Student: The target is an AbrB/MazE/SpoVT family DNA-binding domain-containing protein from a Saprospiraceae bacterium.

Target sequence: MKLRTNKNSLRLRLSQKEVASFQQYGSIEECVNFSDQNSDCLRYSLIQADHEQISVTFINNHIRVYVPLAIASKWFADDQIGFDARILLKGEDYLYVLVEKDYQCLVDRPNEDESNNFPNPNAAKC

Starting nanobody: EVQLVESGGGVVQPGGSLRLSCVASRINFRRYMMAWYRQTPGNQRDWLATINPNGLTGYADSVKGRFTVSRDNAKNTVYLQMNSLRPEDTALYYCRDLVGRYWGQGTLVTVSS

A model of the two together, with the target as the first chain:
Amino acid sequence: MKLRTNKNSLRLRLSQKEVASFQQYGSIEECVNFSDQNSDCLRYSLIQADHEQISVTFINNHIRVYVPLAIASKWFADDQIGFDARILLKGEDYLYVLVEKDYQCLVDRPNEDESNNFPNPNAAKC
Amino acid sequence: EVQLVESGGGVVQPGGSLRLSCVASRINFRRYMMAWYRQTPGNQRDWLATINPNGLTGYADSVKGRFTVSRDNAKNTVYLQMNSLRPEDTALYYCRDLVGRYWGQGTLVTVSS
């Protein structure tokens, strides 16, 4: 599961196996180890939940993204690439959250070259 | 080939109850999310309820508190208990396997006086 952040955003990309695992087990988690100590790990999880809205917590080096079953059900059932939310903070500030399927790019794709900065990244891959 | 067979539909008075069943074949049912939808003529299918492999359930606001989804993995069956039925619940009801994207043929529920 790929974690990406740019400014005040979280973007999670799941492979086909990871989407299937998330569907089957109700959650999926990754850990980035910064040392041999178990506490020196950044965890990030995607979690099916009985919530009305997408929500995020960050407690004890653990990013938890909670996905309502209504949203998860639609995402599993449809050709929908991803889903997003804006989680309101102070004033007009928000955390942008994007969760999407990571379609494997088997060849170089000029339409998304590996950067968000190019003008037409319409591919469902990479 | 996956097959989903809904049953238990019928004609019922307002305030009545029905229990729908959906029997799945040729899938590893225990691993799959199962969902209920309904459709009125000329409209898209509306999501009603989902149950995941761990038994976590979720409901659309229109049916929350009146409908209950459950599953019996030994029988490869998902259920929808519908209570306090209203005329607007009249629809064709479908179950769905969300992994395989298969639909059943539906079972008709009519709520009328």

Tutor: All structures and binding changes here are a computer model's predictions, not measurements.

Student: Numbering each chain sequentially, the first trial changes the nanobody's Leu98 to Met, in CDR3. What happens?

Tutor: Predicted binding is weaker. Leu98 rests against the target's helical Ser73 and Ala77, and with the more flexible methionine the model cannot place the nanobody reliably. The starting design remains the running best.

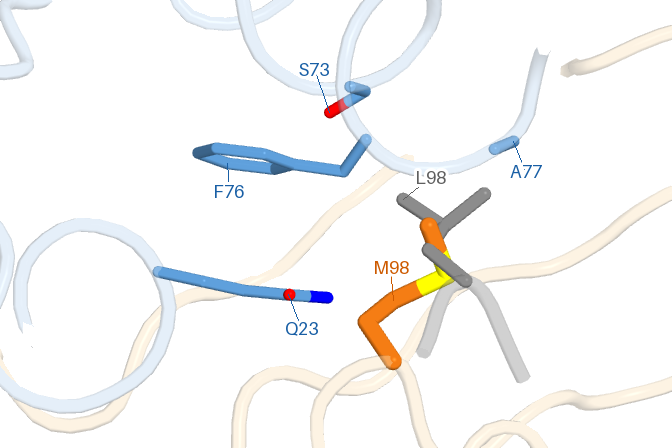
Leu98 to Met near the target's Ser73 and Ala77, with the old side chain gray, the new one orange and target residues blue. Only one of the repeated predictions is pictured each time, with dashes for its possible hydrogen bonds; a bond that most other predictions lack is treated as absent in the text.

Student: What about Val99 to Gly, next door?

Tutor: It scores about level with the running best. Valine leans on the target's Gln23 while glycine only grazes it, so that contact seems to matter little. Valine stays.

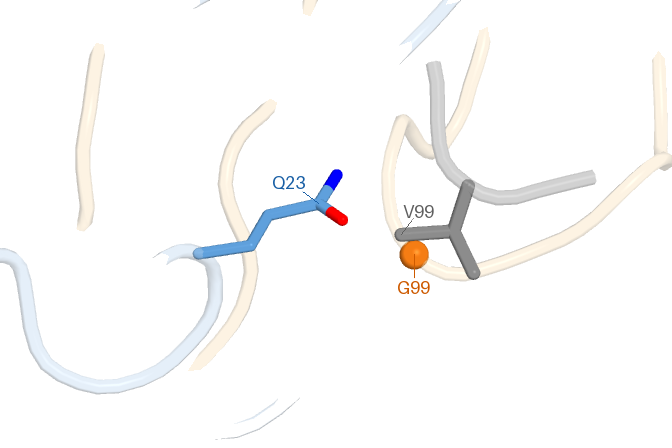
Val99 to Gly beside the target's Gln23.

Student: And Arg31 to Leu in CDR1, with Pro53 to Thr in CDR2 and Leu98 to Met?

Tutor: This is predicted to bind more tightly, and becomes the running best. Leu31 keeps arginine's contact with the target's Gln24. Thr53 touches Gln24 too, adding a hydrogen bond to its backbone that proline cannot donate. Met98 sits where leucine did, while the nanobody's Leu56 loses the target's Gln48. Since Met98 alone is disfavored, the gain probably involves the other changes, but neither is isolated.

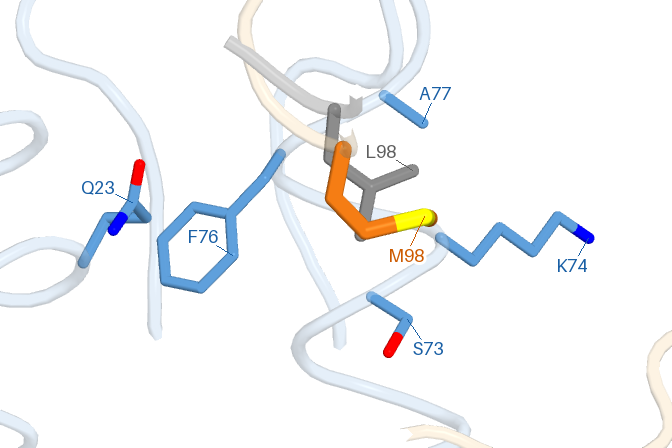
Leu98 to Met near the target's Ser73, Phe76 and Ala77.

Student: Next come Leu31 to Pro, Asn54 to Val in CDR2, and Arg101 to Ile in CDR3.

Tutor: That scores far below the running best, with no dependable binding position. Valine cannot make Asn54's hydrogen bond to the backbone of the target's Tyr25, isoleucine cannot make Arg101's salt bridge with the target's Asp79, and proline may distort CDR1. Any could contribute, and none is kept.

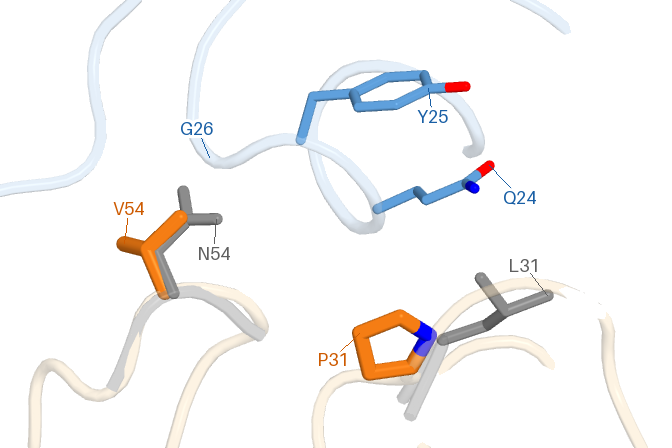
Asn54 to Val and Leu31 to Pro by the target's Gln24, Tyr25 and Gly26.

Student: How does Thr50 to Ala fare, in CDR2?

Tutor: Predicted binding is much stronger, making this the running best. Threonine hydrogen-bonds to the target's Ser73, whereas alanine only brushes Ser73 and Leu69. But the nanobody's framework Trp47 now bonds to Ser73 and contacts the target's Lys74, and its Arg96 gains a salt bridge with the target's Asp78. The smaller side chain may let the surfaces settle together better, outweighing the lost bond.

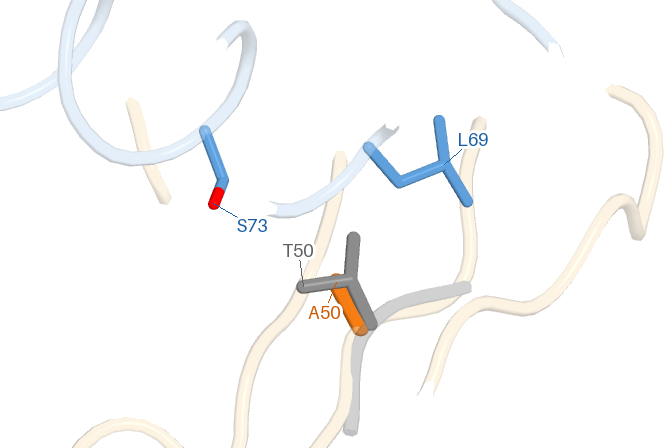
Thr50 to Ala facing the target's Leu69 and Ser73.

Student: What does Asn52 to Tyr do in that loop?

Tutor: The calculation strongly disfavors it, so asparagine stays. Asn52 hydrogen-bonds to Gln48 on a target strand, and tyrosine yields no trustworthy complex. Its ring is probably too bulky for a spot suited to a short polar group.

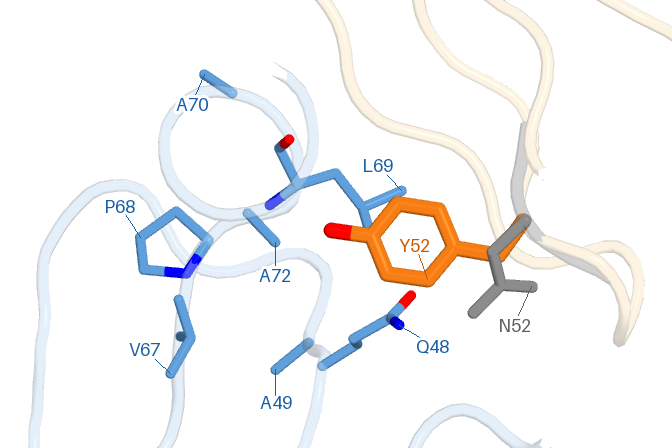
Asn52 to Tyr, laid onto the earlier design's pose near the target's Gln48, Ala49 and Leu69.

Student: And Thr57 to Ser, further along CDR2?

Tutor: Predicted binding is essentially unchanged, and the running best stands. Both residues skim the target's Asp50 and Leu69. Elsewhere, the nanobody's Arg96 loses its salt bridge, while its Asp61 no longer lies near the target's like-charged Glu52. Those effects may cancel.

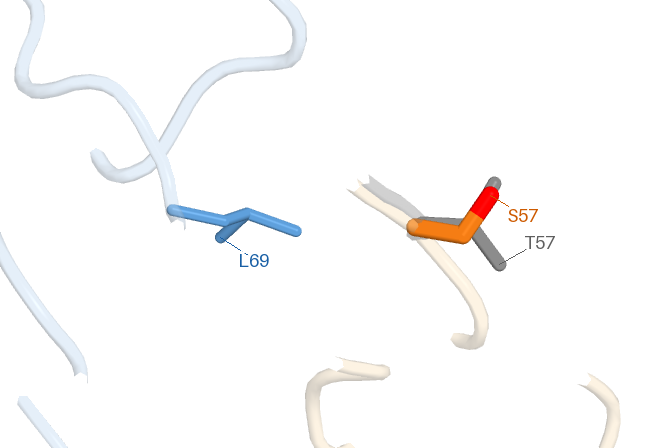
Thr57 to Ser near the target's Leu69.

Student: What about Met33 to Ile, in CDR1?

Tutor: It is predicted to bind more weakly, so methionine stays. Both residues contact the target's Ser73 and Phe76 and bond through their backbone to its Gln23. Isoleucine also presses against Gln23, but the nanobody's Leu31 loses its own backbone bond to that residue. Branching near the backbone may nudge the loop out of position.

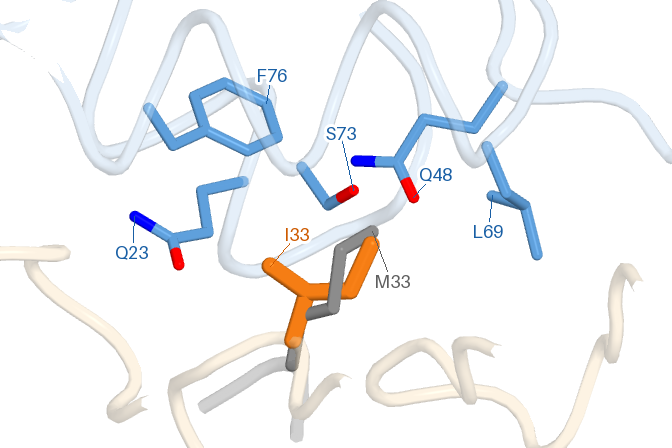
Met33 to Ile among the target's Gln23, Ser73 and Phe76.

Student: Suppose Thr53 goes to Glu.

Tutor: Predicted binding is much weaker, and the change is dropped. Thr53 fits against the target's Gln24 and bonds to its backbone; with glutamate, the placement is uncertain. A carboxylate cannot donate to a backbone carbonyl as a hydroxyl can, and may be too large here.

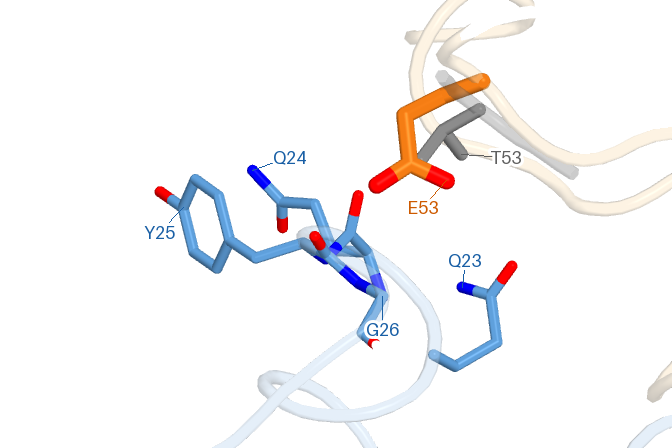
Thr53 to Glu, laid onto the earlier design's pose by the target's Gln24 and Tyr25.

Student: How about Asn52 to Asp, Leu56 to His and Arg101 to Gly?

Tutor: Together they score far below the running best, with no reliable arrangement. Aspartate puts a charge where Asn52 bonds to the target's Gln48, and histidine replaces a leucine nestled against the target's Ala49, Asp50 and Leu69. Arg101 by now hardly reaches the target's Asp79, so the CDR2 changes are likelier causes, though neither is isolated.

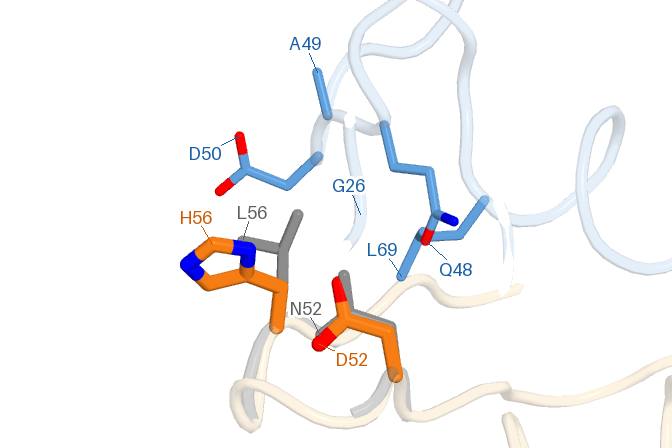
Leu56 to His and Asn52 to Asp, laid onto the earlier design's pose near the target's Gln48, Asp50 and Leu69.

Student: Then Tyr32 to Leu in CDR1, Thr57 to Leu, and Arg96 to Glu in CDR3?

Tutor: The set is strongly disfavored by the calculation, and no convincing complex emerges. Tyr32 and Thr57 make only glancing contacts, but Arg96 lies against the target's Ala77 and pairs with its Asp78. Glutamate could turn that attraction into repulsion, although the other changes may share responsibility.

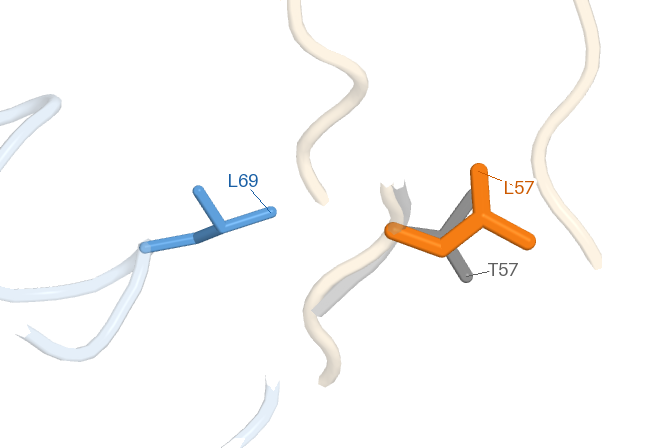
Thr57 to Leu, laid onto the earlier design's pose near the target's Leu69.

Student: What of Thr53 to Tyr, Leu56 to Ile and Thr57 to Val, all in CDR2?

Tutor: This variant is predicted to bind far more weakly, and its position is unresolved. Tyrosine puts a large ring where Thr53 bonds to the target's Gln24, isoleucine reshapes the contact with the target's Leu69, and valine removes a peripheral hydroxyl. Crowding is plausible but unproven.

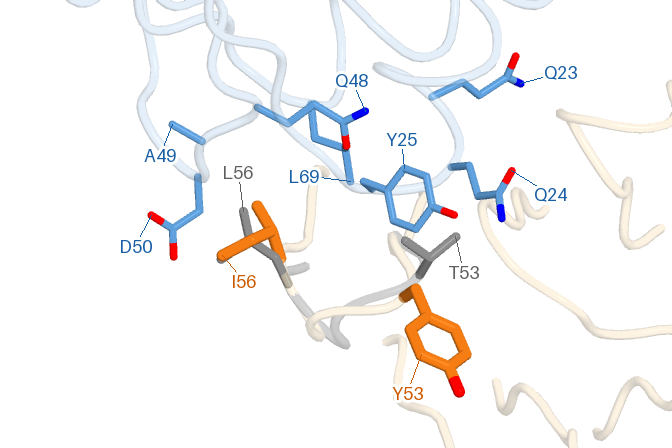
Leu56 to Ile and Thr53 to Tyr near the target's Gln24, Ala49 and Leu69.

Student: And Thr57 to Tyr with Gly58 to Ala, also in CDR2, and Arg96 to Gln?

Tutor: That scores below the running best. Tyr57 stays peripheral, Ala58 meets the target's Leu69 more fully than glycine, and the nanobody's Met33 gains the target's Ala72. However, Gln96 lacks the salt bridge and scarcely reaches the target's Ala77, and the nanobody's Leu31 loses its backbone bond. The new nonpolar contacts apparently fail to compensate.

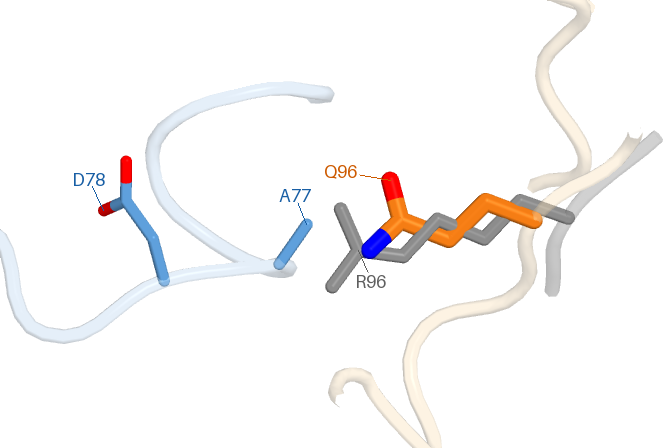
Arg96 to Gln by the target's Ala77 and Asp78.

Student: What happens with Asn54 to Val, Arg96 to Tyr and Met98 to Gly?

Tutor: Predicted binding is weaker, so none is carried forward. Val54 loses the bond to the target's Tyr25. Tyr96 trades the salt bridge for a hydrogen bond to the backbone of the target's Ala77, and Gly98 gives up most of methionine's contact with that helix. The nanobody's Met33 gains the target's Ala72, but both CDR1 backbone bonds to the target's Gln23 disappear. No single loss can be blamed.

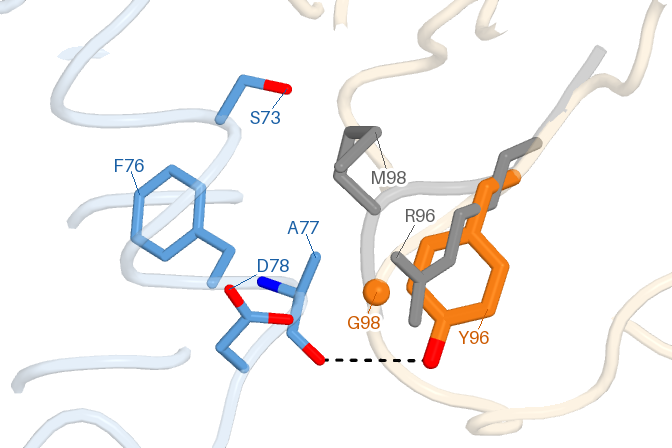
Met98 to Gly and Arg96 to Tyr along the target's Ser73, Ala77 and Asp78.

Student: How do Ala50 to Gly, Gly58 to Lys and Arg96 to Leu compare?

Tutor: They score far below the running best, leaving the binding position in doubt. Gly50 may loosen the backbone, Lys58 adds bulk and charge beside the target's Leu69, and Leu96 cannot pair with the target's Asp78. Their effects cannot be separated.

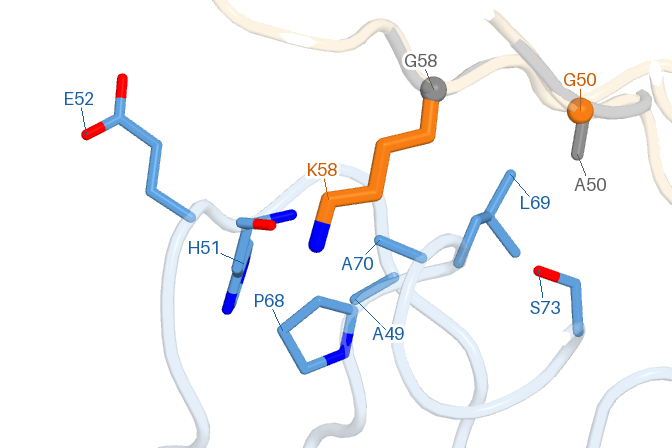
Gly58 to Lys and Ala50 to Gly, laid onto the earlier design's pose near the target's Glu52, Leu69 and Ser73.

Student: And Leu31 to Phe, Tyr32 to Phe and Gly58 to Ile?

Tutor: The calculation heavily disfavors them and settles on no clear complex. Leu31 sits against the target's Gln24, while Tyr32 and Gly58 only skim its Gln23 and Leu69, respectively. Phe31 or Ile58 may be too large, but the contacts don't establish a cause.

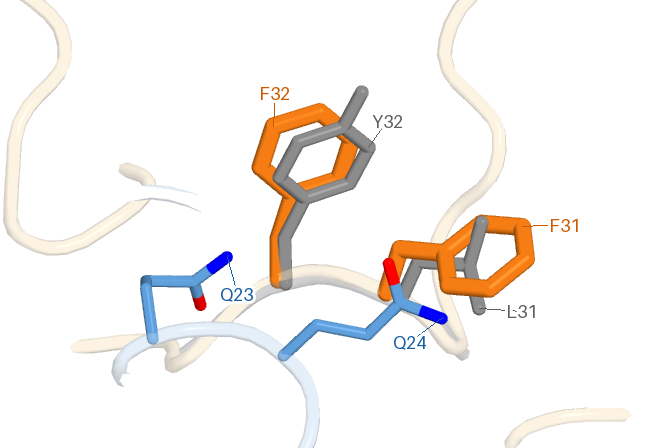
Leu31 to Phe and Tyr32 to Phe, laid onto the earlier design's pose by the target's Gln23 and Gln24.

Student: Which design is best overall?

Tutor: The one carrying Arg31 to Leu, Thr50 to Ala, Pro53 to Thr and Leu98 to Met. It is predicted to bind far more tightly than the start, with moderate confidence in its interface.

Final nanobody: EVQLVESGGGVVQPGGSLRLSCVASRINFRLYMMAWYRQTPGNQRDWLAAINTNGLTGYADSVKGRFTVSRDNAKNTVYLQMNSLRPEDTALYYCRDMVGRYWGQGTLVTVSS

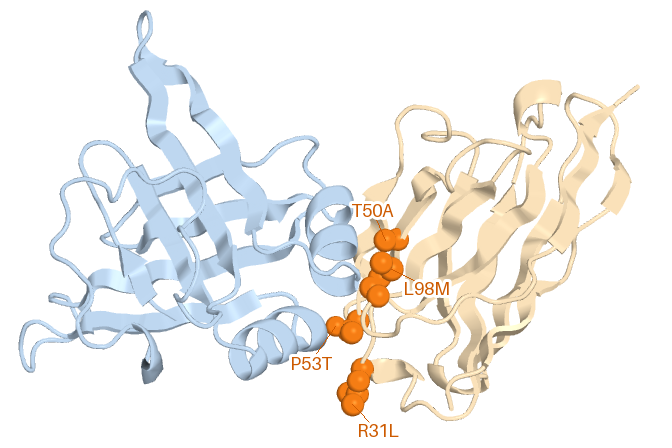
The whole final complex, with the target pale blue, the nanobody pale orange and side chains that differ from the start as orange spheres.

Student: So what does this target want from a binder?

Tutor: The predictions favor hydrogen bonds to the target's Gln23 to Tyr25 stretch and its Gln48, supplied by the nanobody's backbone at Leu31 and Met33 and by its compact, neutral Asn52, Thr53 and Asn54. Along the target's Leu69 to Ala77 helix, they favor the nonpolar surfaces of the nanobody's Met33, Trp47, Leu56 and Met98, although Met98 is favored only in combination. The clearest gain comes from the nanobody's small Ala50, which appears to let Trp47 bond to the target's Ser73.

At the edges, the nanobody's Arg96 and Lys64 pair with the target's Asp78 and Glu52. Every variant replacing Arg96 scores lower, though always alongside other changes. The nanobody's positions 57 and 99 tolerate trimming. The single changes argue against a bulky ring at its position 52, a long acidic side chain at 53 and early branching at 33.